# Changes to a minibinder against a bacterial peptidase M15C domain-containing protein

Target sequence: MNDFYGNPDANHDGRADPAWMKANLVRVKPPYRMKWSWAGDVTTITVHRRCAESLLRALDAVARHFGSQQAIERARMHLCGGAFNFRLMRGGSNLSVHSWGAAIDLDPERNGLGRRYAESLGMMPMAVVEIFAREGWEWGGRWSRPDAMHFQAAASGAAPPRRAPVRASAKGAREALLDQVFSQRSPS

Starting binder, 63 residues: MSKYERALDILRESLGSGNFDQAYSYAQNILFEEFMDSDDEDEMAEAMEEIEDIAAEHEEERR

Modelled complex:
């Protein structure tokens, strides 16, 4: 992760470094109207500059697949559940690719973490999974603990360790987590 | 009222709930939208500290 996206917490204070954010994160305007699932309209989505264009291509292909804003909304692919999210604050949480701005969640209400996937129940459309896969984004719905809302960018051909290794003392837990994630590169 | 202040209100309302992570991502997104172009690095750092303080409260309630 760090080799491709940079280190969001180089000073090891357990929060994303503002200088890293300004150098590496960008605001992208989605190619169709989107909403935060519990708030108002999306203006921009914050993601890493190195995956911003592939995200936009994926979302554009989603728009073309459904053919209209109304069809996108009926499929619930207008609902953003999150993108950039520095997750060290959730002790015991997985360090996710969201911490580098290299992930996006869609339609969290129907695609909740740990829910067994079933397209017939109105969960993530397989056409959308295939669209994101063509842009090199891995879908979380096939993981051992399914995360059907979650897509993550190609630089992590395997997801970072989903369970953060918080085996160190509380004071060093964030540093140990970052070092483990950043030193592990997927061979895929 | 700024979008960031509203995002903080939403984040506080989600304390201890299963929706906190999504509200936290939203707050960070709005923080970046509001403060990315600021010449004052202290503004962004102060805003980040505020959302981190709320996240610390959530972590205490979760445990």
């Amino acid at each position: 992760m760090n080799d491709f996206y940079g280190n969001p917490d180089a000073n090891h204070d357990g929060r994303a470094d503002p200088a890293w954010m300004k150098a590496n994160l960008v605001r992208v305007k989605p190619p169709y109207r989107m909403k935060w699932s519990w708030a108002g309209d999306v203006t921009t989505i914050t993601v890493h500059r190195r995956c911003a264009e592939s995200l936009l291509r994926a979302l554009d292909a989603v728009a073309r697949h459904f053919g209209s804003q109304q069809a996108i909304e009926r499929a619930r692919m207008h609902l953003c559940g999150g993108a950039f999210n520095f997750r060290l604050m959730r002790g015991g949480s997985n360090l996710s690719v969201h911490s580098w701005g290299a992930a996006i969640d869609l339609d969290p209400e129907r695609n909740g973490l740990g829910r067994r996937y079933a397209e017939s129940l109105g969960m993530m459309p397989m056409a959308v999974v295939e669209i994101f896969a063509r842009e090199g984004w891995e879908w979380g719905g096939r993981w051992s603990r399914p995360d059907a809302m979650h897509f993550q960018a190609a630089a992590s051909g395997a997801a970072p360790p989903r369970r953060a290794p918080v085996r160190a003392s509380a004071k060093g837990a964030r540093e140990a987590l970052l070092d483990q994630v950043f030193s592990q590169r997927s061979p895929s | 009222m700024s979008k960031y202040e509203r995002a903080l209100d939403i984040l506080r309302e989600s304390l201890g709930s299963g929706n906190f992570d999504q509200a936290y991502s939203y707050a960070q997104n709005i923080l970046f939208e509001e403060f990315m172009d600021s010449d004052d690095e202290d503004e962004m750092a102060e805003a980040m500290e505020e959302i981190e303080d709320i996240a610390a409260e959530h972590e205490e309630e979760r445990r």

All structures and binding effects described here were computed, not measured.

## Gln22Asn, Tyr24Gln and Phe35Tyr

In the binder's second helix, Gln22 lay against target Trp38 and Pro108, Tyr24 grazed target Asn85 and Phe86, and Phe35 grazed target Lys22. The changes were predicted to favour binding, and this mutant became the parent sequence.

Asn22 added contact with target Gly81, Gln24 rested on target Asn85 and Arg87, and Tyr35 had no lasting partner. Smaller amides may have fitted this surface more closely, although no change was tested alone.

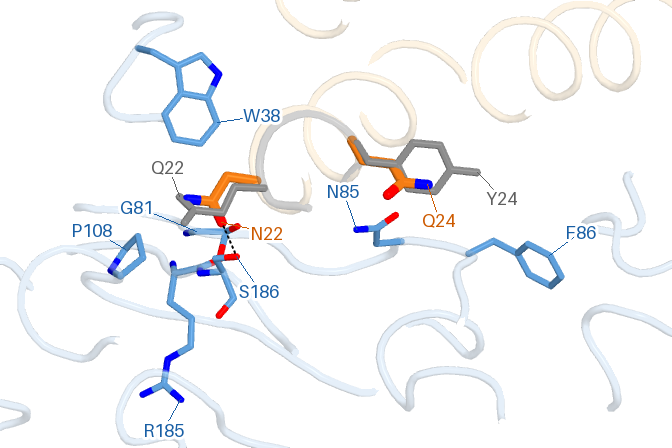
Gln22Asn and Tyr24Gln near target Trp38, Gly81 and Asn85, with old side chains gray, new ones orange and target residues blue. Here and below, any dashes link polar atoms that lie close in one sampled model; the text counts only contacts that most of the models share.

## Glu33Lys and Met36Leu

Binder Glu33 hydrogen-bonded to target Thr44 and, through its backbone, to target Arg27, which Met36 in the following loop also touched. Predicted binding was far weaker than that of the parent sequence.

Leu36 kept its contact, but Lys33 traded both partners for target Thr43. A positive charge beside the target's arginine was probably unfavourable.

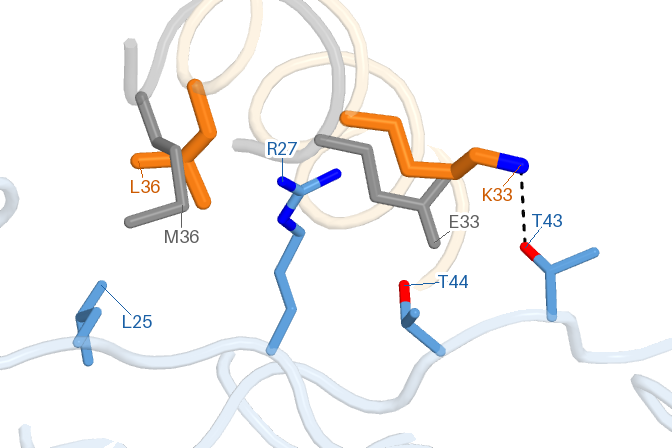
Glu33Lys and Met36Leu near target Arg27, Thr43 and Thr44.

## Asn22Lys and Asp37Phe

Binder Asn22 touched target Trp38, Gly81 and Pro108, while loop residue Asp37 formed a salt bridge with target Arg27. Relative to the parent sequence, the mutant probably bound much worse.

Lys22 lost Gly81, and the uncharged Phe37 only brushed Arg27. Either loss could have mattered.

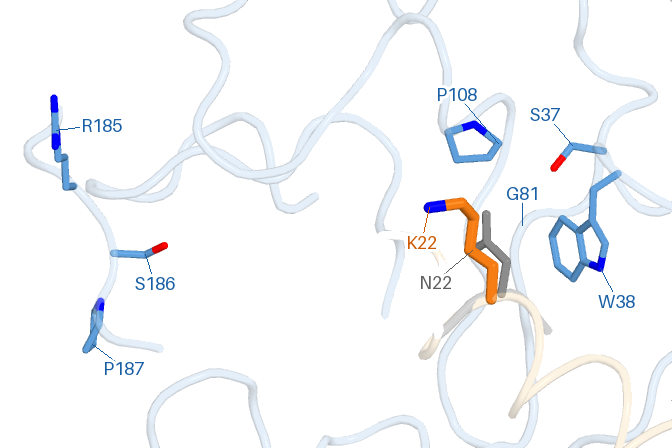
Asn22Lys near target Trp38, Gly81 and Pro108.

## Ser25Asp, Leu31Phe and Glu52Met

Binder Ser25 hydrogen-bonded to the backbone of target Ala83 and Phe84. Leu31 grazed target Met21, and Glu52, in the third helix, paired with target Arg15. The modelled interface bound far worse.

No reliable binding arrangement emerged. A carboxylate may have suited the serine's close backbone contacts poorly, and methionine could not keep the salt bridge.

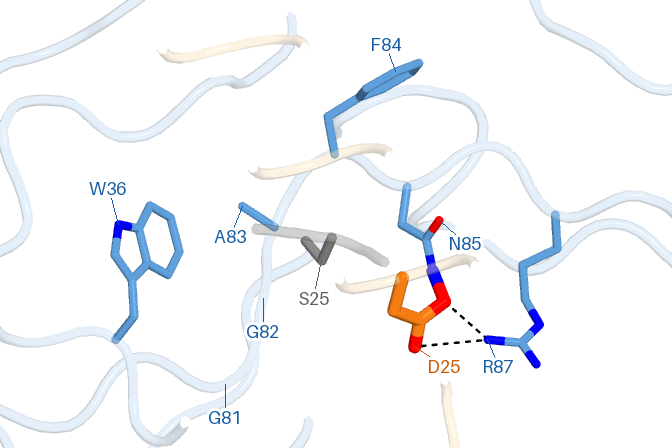
Ser25Asp near target Ala83, Phe84 and Asn85.

## Ile10Leu, Glu41Ile and Ala45Met

Ile10, in the binder's first helix, rested on target Trp38. In the third, Glu41 touched target Pro18 and Ala19, and Ala45 grazed Pro18. The changes diminished predicted binding.

Met45 settled against Pro18, but Leu10 and Ile41 made only glancing contacts, which perhaps outweighed that gain.

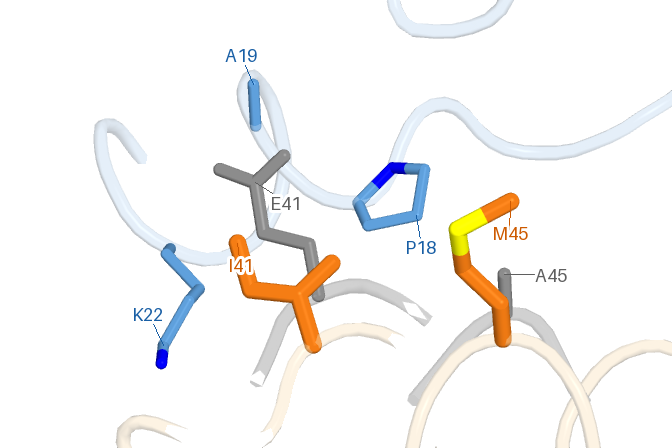
Glu41Ile and Ala45Met near target Pro18, Ala19 and Lys22.

## Lys3Met, Gln28Met and Met36Tyr

Binder Lys3 hydrogen-bonded to target Thr43, Gln28 to target Asn85 and the Phe86 backbone, and Met36 touched target Arg27. The mutant was likely on par with the parent sequence, which was retained.

Met3 and Met28 lost those bonds, although Met28 still lay along target residues 84–86 and Tyr36 against Arg27. New hydrogen bonds from binder Asn22 and Gln24 may have compensated.

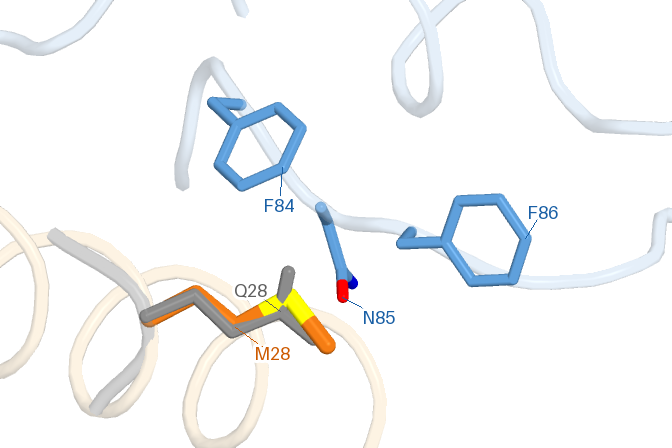
Gln28Met near target Phe84, Asn85 and Phe86.

## Gln28Arg, Met44Ala and Glu49Arg

Binder Gln28 lay along target residues 84–86, Met44 touched target Pro18, Met21 and Lys22, and Glu49 paired with target Arg15. Interaction was predicted to be strongly disfavoured.

Arg28 preserved the glutamine's contacts, but Ala44 lost its partners, and neither Arg49 nor binder Glu52 formed a salt bridge with Arg15. Lost packing and charge repulsion along the third helix were the likely causes.

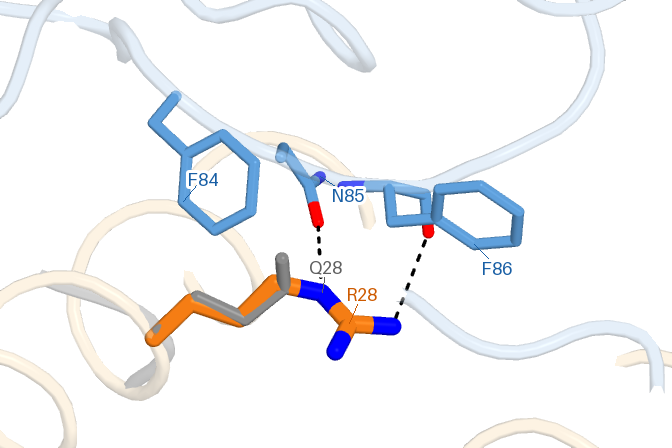
Gln28Arg near target Phe84, Asn85 and Phe86.

## Asn29Lys and Asp37Trp

Binder Asn29 touched target Trp36 and hydrogen-bonded to target Thr44 and Thr46, while Asp37 paired with target Arg27. Computed binding was much weaker than that of the parent sequence.

The mutant could not be placed confidently. Lysine probably could not reproduce the short amide's bonds, and tryptophan offered no negative charge.

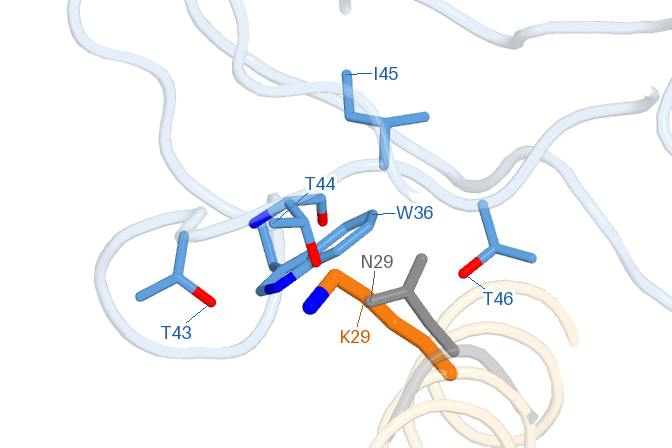
Asn29Lys near target Trp36, Thr44 and Thr46.

## Ala23Pro, Glu33Met and Glu52Asp

Binder Ala23 grazed target Trp38, Glu33 bonded to target Arg27 and Thr44, and Glu52 paired with target Arg15. This mutant probably bound far worse than the parent sequence.

Its position on the target was uncertain. Proline may have distorted the second helix, while methionine removed a carboxylate and aspartate shortened another's reach.

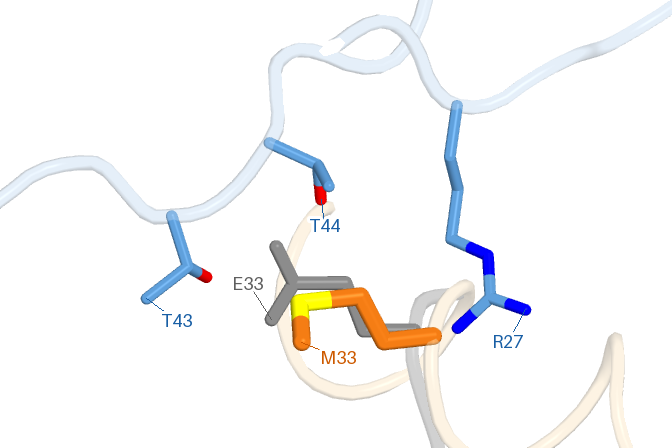
Glu33Met near target Arg27, Thr43 and Thr44.

## Asp37Glu, Met44Leu and Glu49Asp

Binder Asp37 and Glu49 paired with target Arg27 and Arg15, respectively, and Met44 touched target Pro18, Met21 and Lys22. The interface was predicted to bind worse.

Leu44 and Asp49 retained their partners, whereas Glu37 lost its salt bridge. Side-chain length, as well as charge, therefore seemed to matter at position 37.

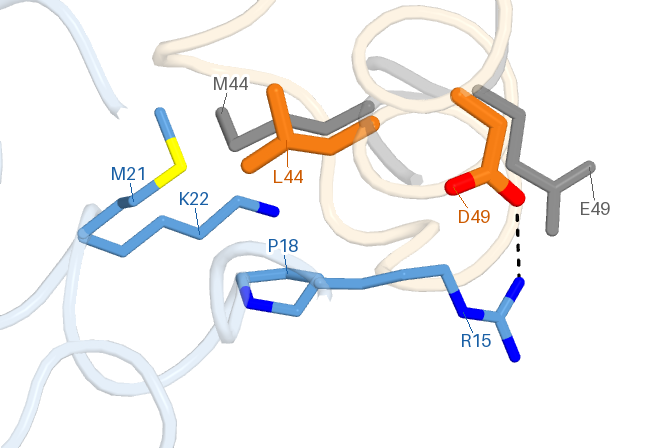
Met44Leu and Glu49Asp near target Arg15, Pro18, Met21 and Lys22.

## Asn29Ile and Glu33Asn

Binder Asn29 and Glu33, a helical turn apart, shared hydrogen bonding to target Thr44, and also bonded to target Thr46 and Arg27, respectively. The changes reduced predicted binding.

Ile29 touched target Trp36 and Thr46 without hydrogen bonds, and Asn33 kept Thr44 but lost Arg27. Nonpolar contact apparently could not replace the polar network.

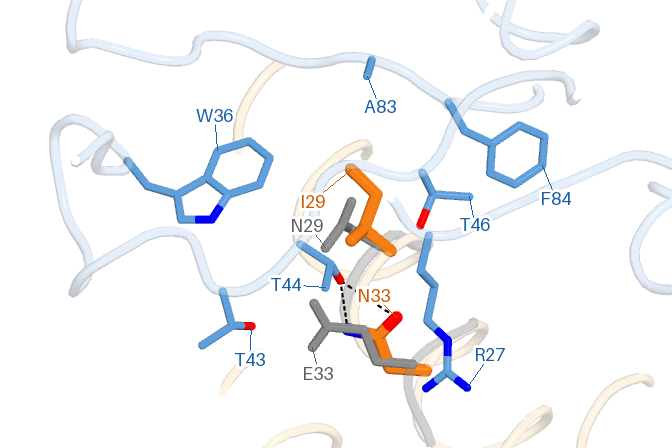
Asn29Ile and Glu33Asn near target Arg27, Trp36, Thr44 and Thr46.

## Lys3Leu, Ser25Leu and Glu41Lys

Binder Lys3 bonded to target Thr43, Ser25 bonded to the target backbone at Ala83 and Phe84, and Glu41 touched target Pro18 and Ala19. The mutant was likely a far poorer binder than the parent sequence.

No dependable complex was obtained. Because the Lys3 bond had seemed dispensable earlier, suspicion fell on the bulk of Leu25 or the charge reversal at position 41.

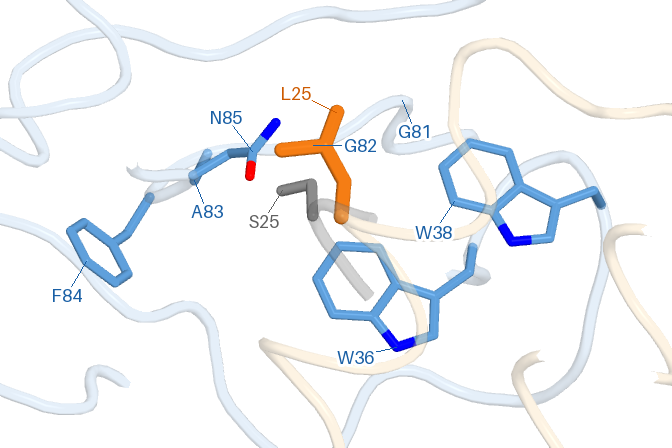
Ser25Leu near target Gly82, Ala83 and Phe84.

## Met36Gln

Binder Met36 rested on target Arg27 without hydrogen bonding. The change was predicted to favour interaction, and the mutant became the parent sequence.

Gln36 kept the contact and added a hydrogen bond to Arg27, a plausible source of the gain that neither leucine nor tyrosine had supplied. Binder Asn29 also exchanged its bond to the target's Thr44 backbone for one to the Phe84 backbone.

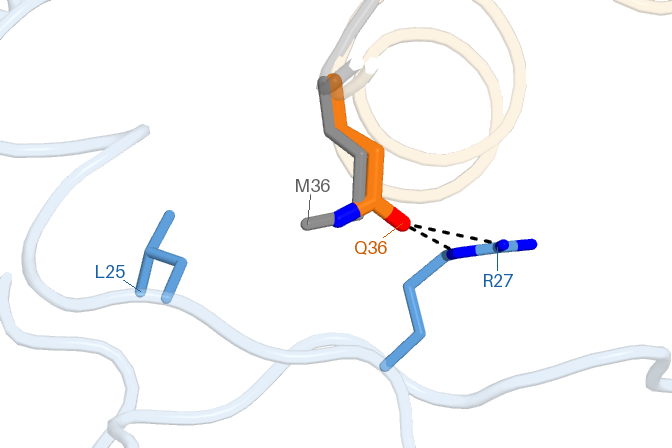
Met36Gln near target Leu25 and Arg27.

## Ala23Val and Gln24Asn

Binder Ala23 now rested on target Trp38, while Gln24 touched target Asn85 and bonded to the Phe86 backbone. Predicted binding was stronger, and both changes entered the parent sequence.

Val23 only skimmed Trp38, and Asn24 hydrogen-bonded to Asn85 instead. These contacts did not clearly explain the improvement.

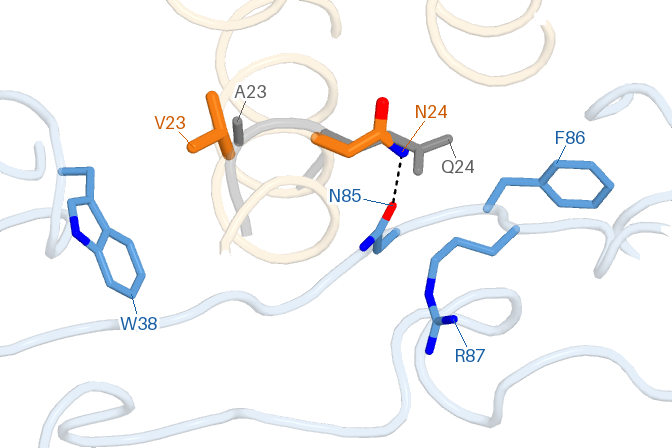
Ala23Val and Gln24Asn near target Trp38, Asn85 and Phe86.

## Asn19Leu and Glu59Asp

Asn19, in the binder's first loop, touched target Trp38, whereas Glu59 in the third helix had no lasting partner. Relative to the parent sequence, the mutant probably bound far worse.

No trustworthy complex emerged to show why. Asparagine may have supported the loop's shape, and aspartate favours helices less than glutamate does.

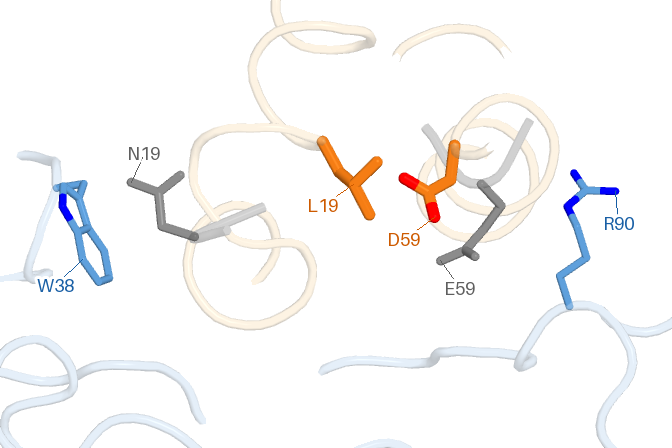
Asn19Leu and Glu59Asp drawn on the parent's pose, with target Trp38 and Arg90.

## The resulting binder

The best design combined Gln22Asn, Ala23Val, Tyr24Asn, Phe35Tyr and Met36Gln. Its interface was modelled confidently, and its predicted binding far exceeded that of the starting binder.

Final sequence: MSKYERALDILRESLGSGNFDNVNSYAQNILFEEYQDSDDEDEMAEAMEEIEDIAAEHEEERR

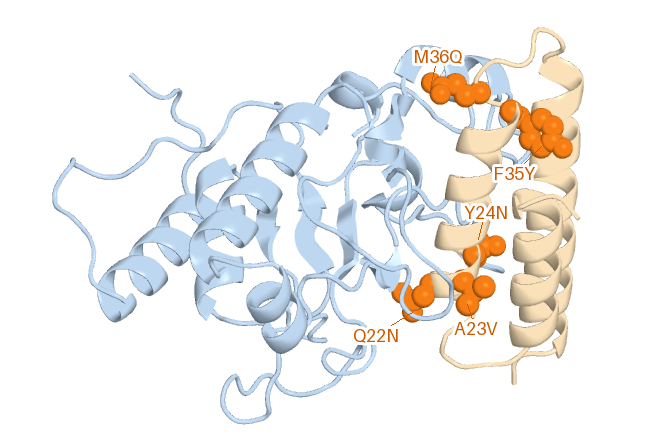
The final complex, with the target pale blue, the binder pale orange and side chains differing from the start as orange spheres.

## What the predictions favoured

The binder's second helix carried the centre of the interface. The predictions favoured compact polar side chains along target residues 81–86: Asn22, Asn24 and especially Ser25. Binder Asn29 and Glu33 supplied hydrogen bonds to target Thr46 and Thr44, while Phe32, never varied, covered target Met21, residues 25–27 and Thr46. Position 28 kept its packing as glutamine, methionine or arginine.

Near target Arg27, the predictions favoured a hydrogen-bonding glutamine at binder position 36 and aspartate at 37, although the latter's salt bridge was not evident in the final model. The third helix appeared to need a sizeable nonpolar residue at 44, against target Pro18 and Met21, and acidic residues at 49, 52 and 53, around target Arg15.

The predictions argued against positive charges facing Arg15 or Arg27, larger residues at 25, replacement of Asn19, Asn29 or Glu33, and proline within the second helix. These cautions remained inferences, since each came from mutants carrying more than one change.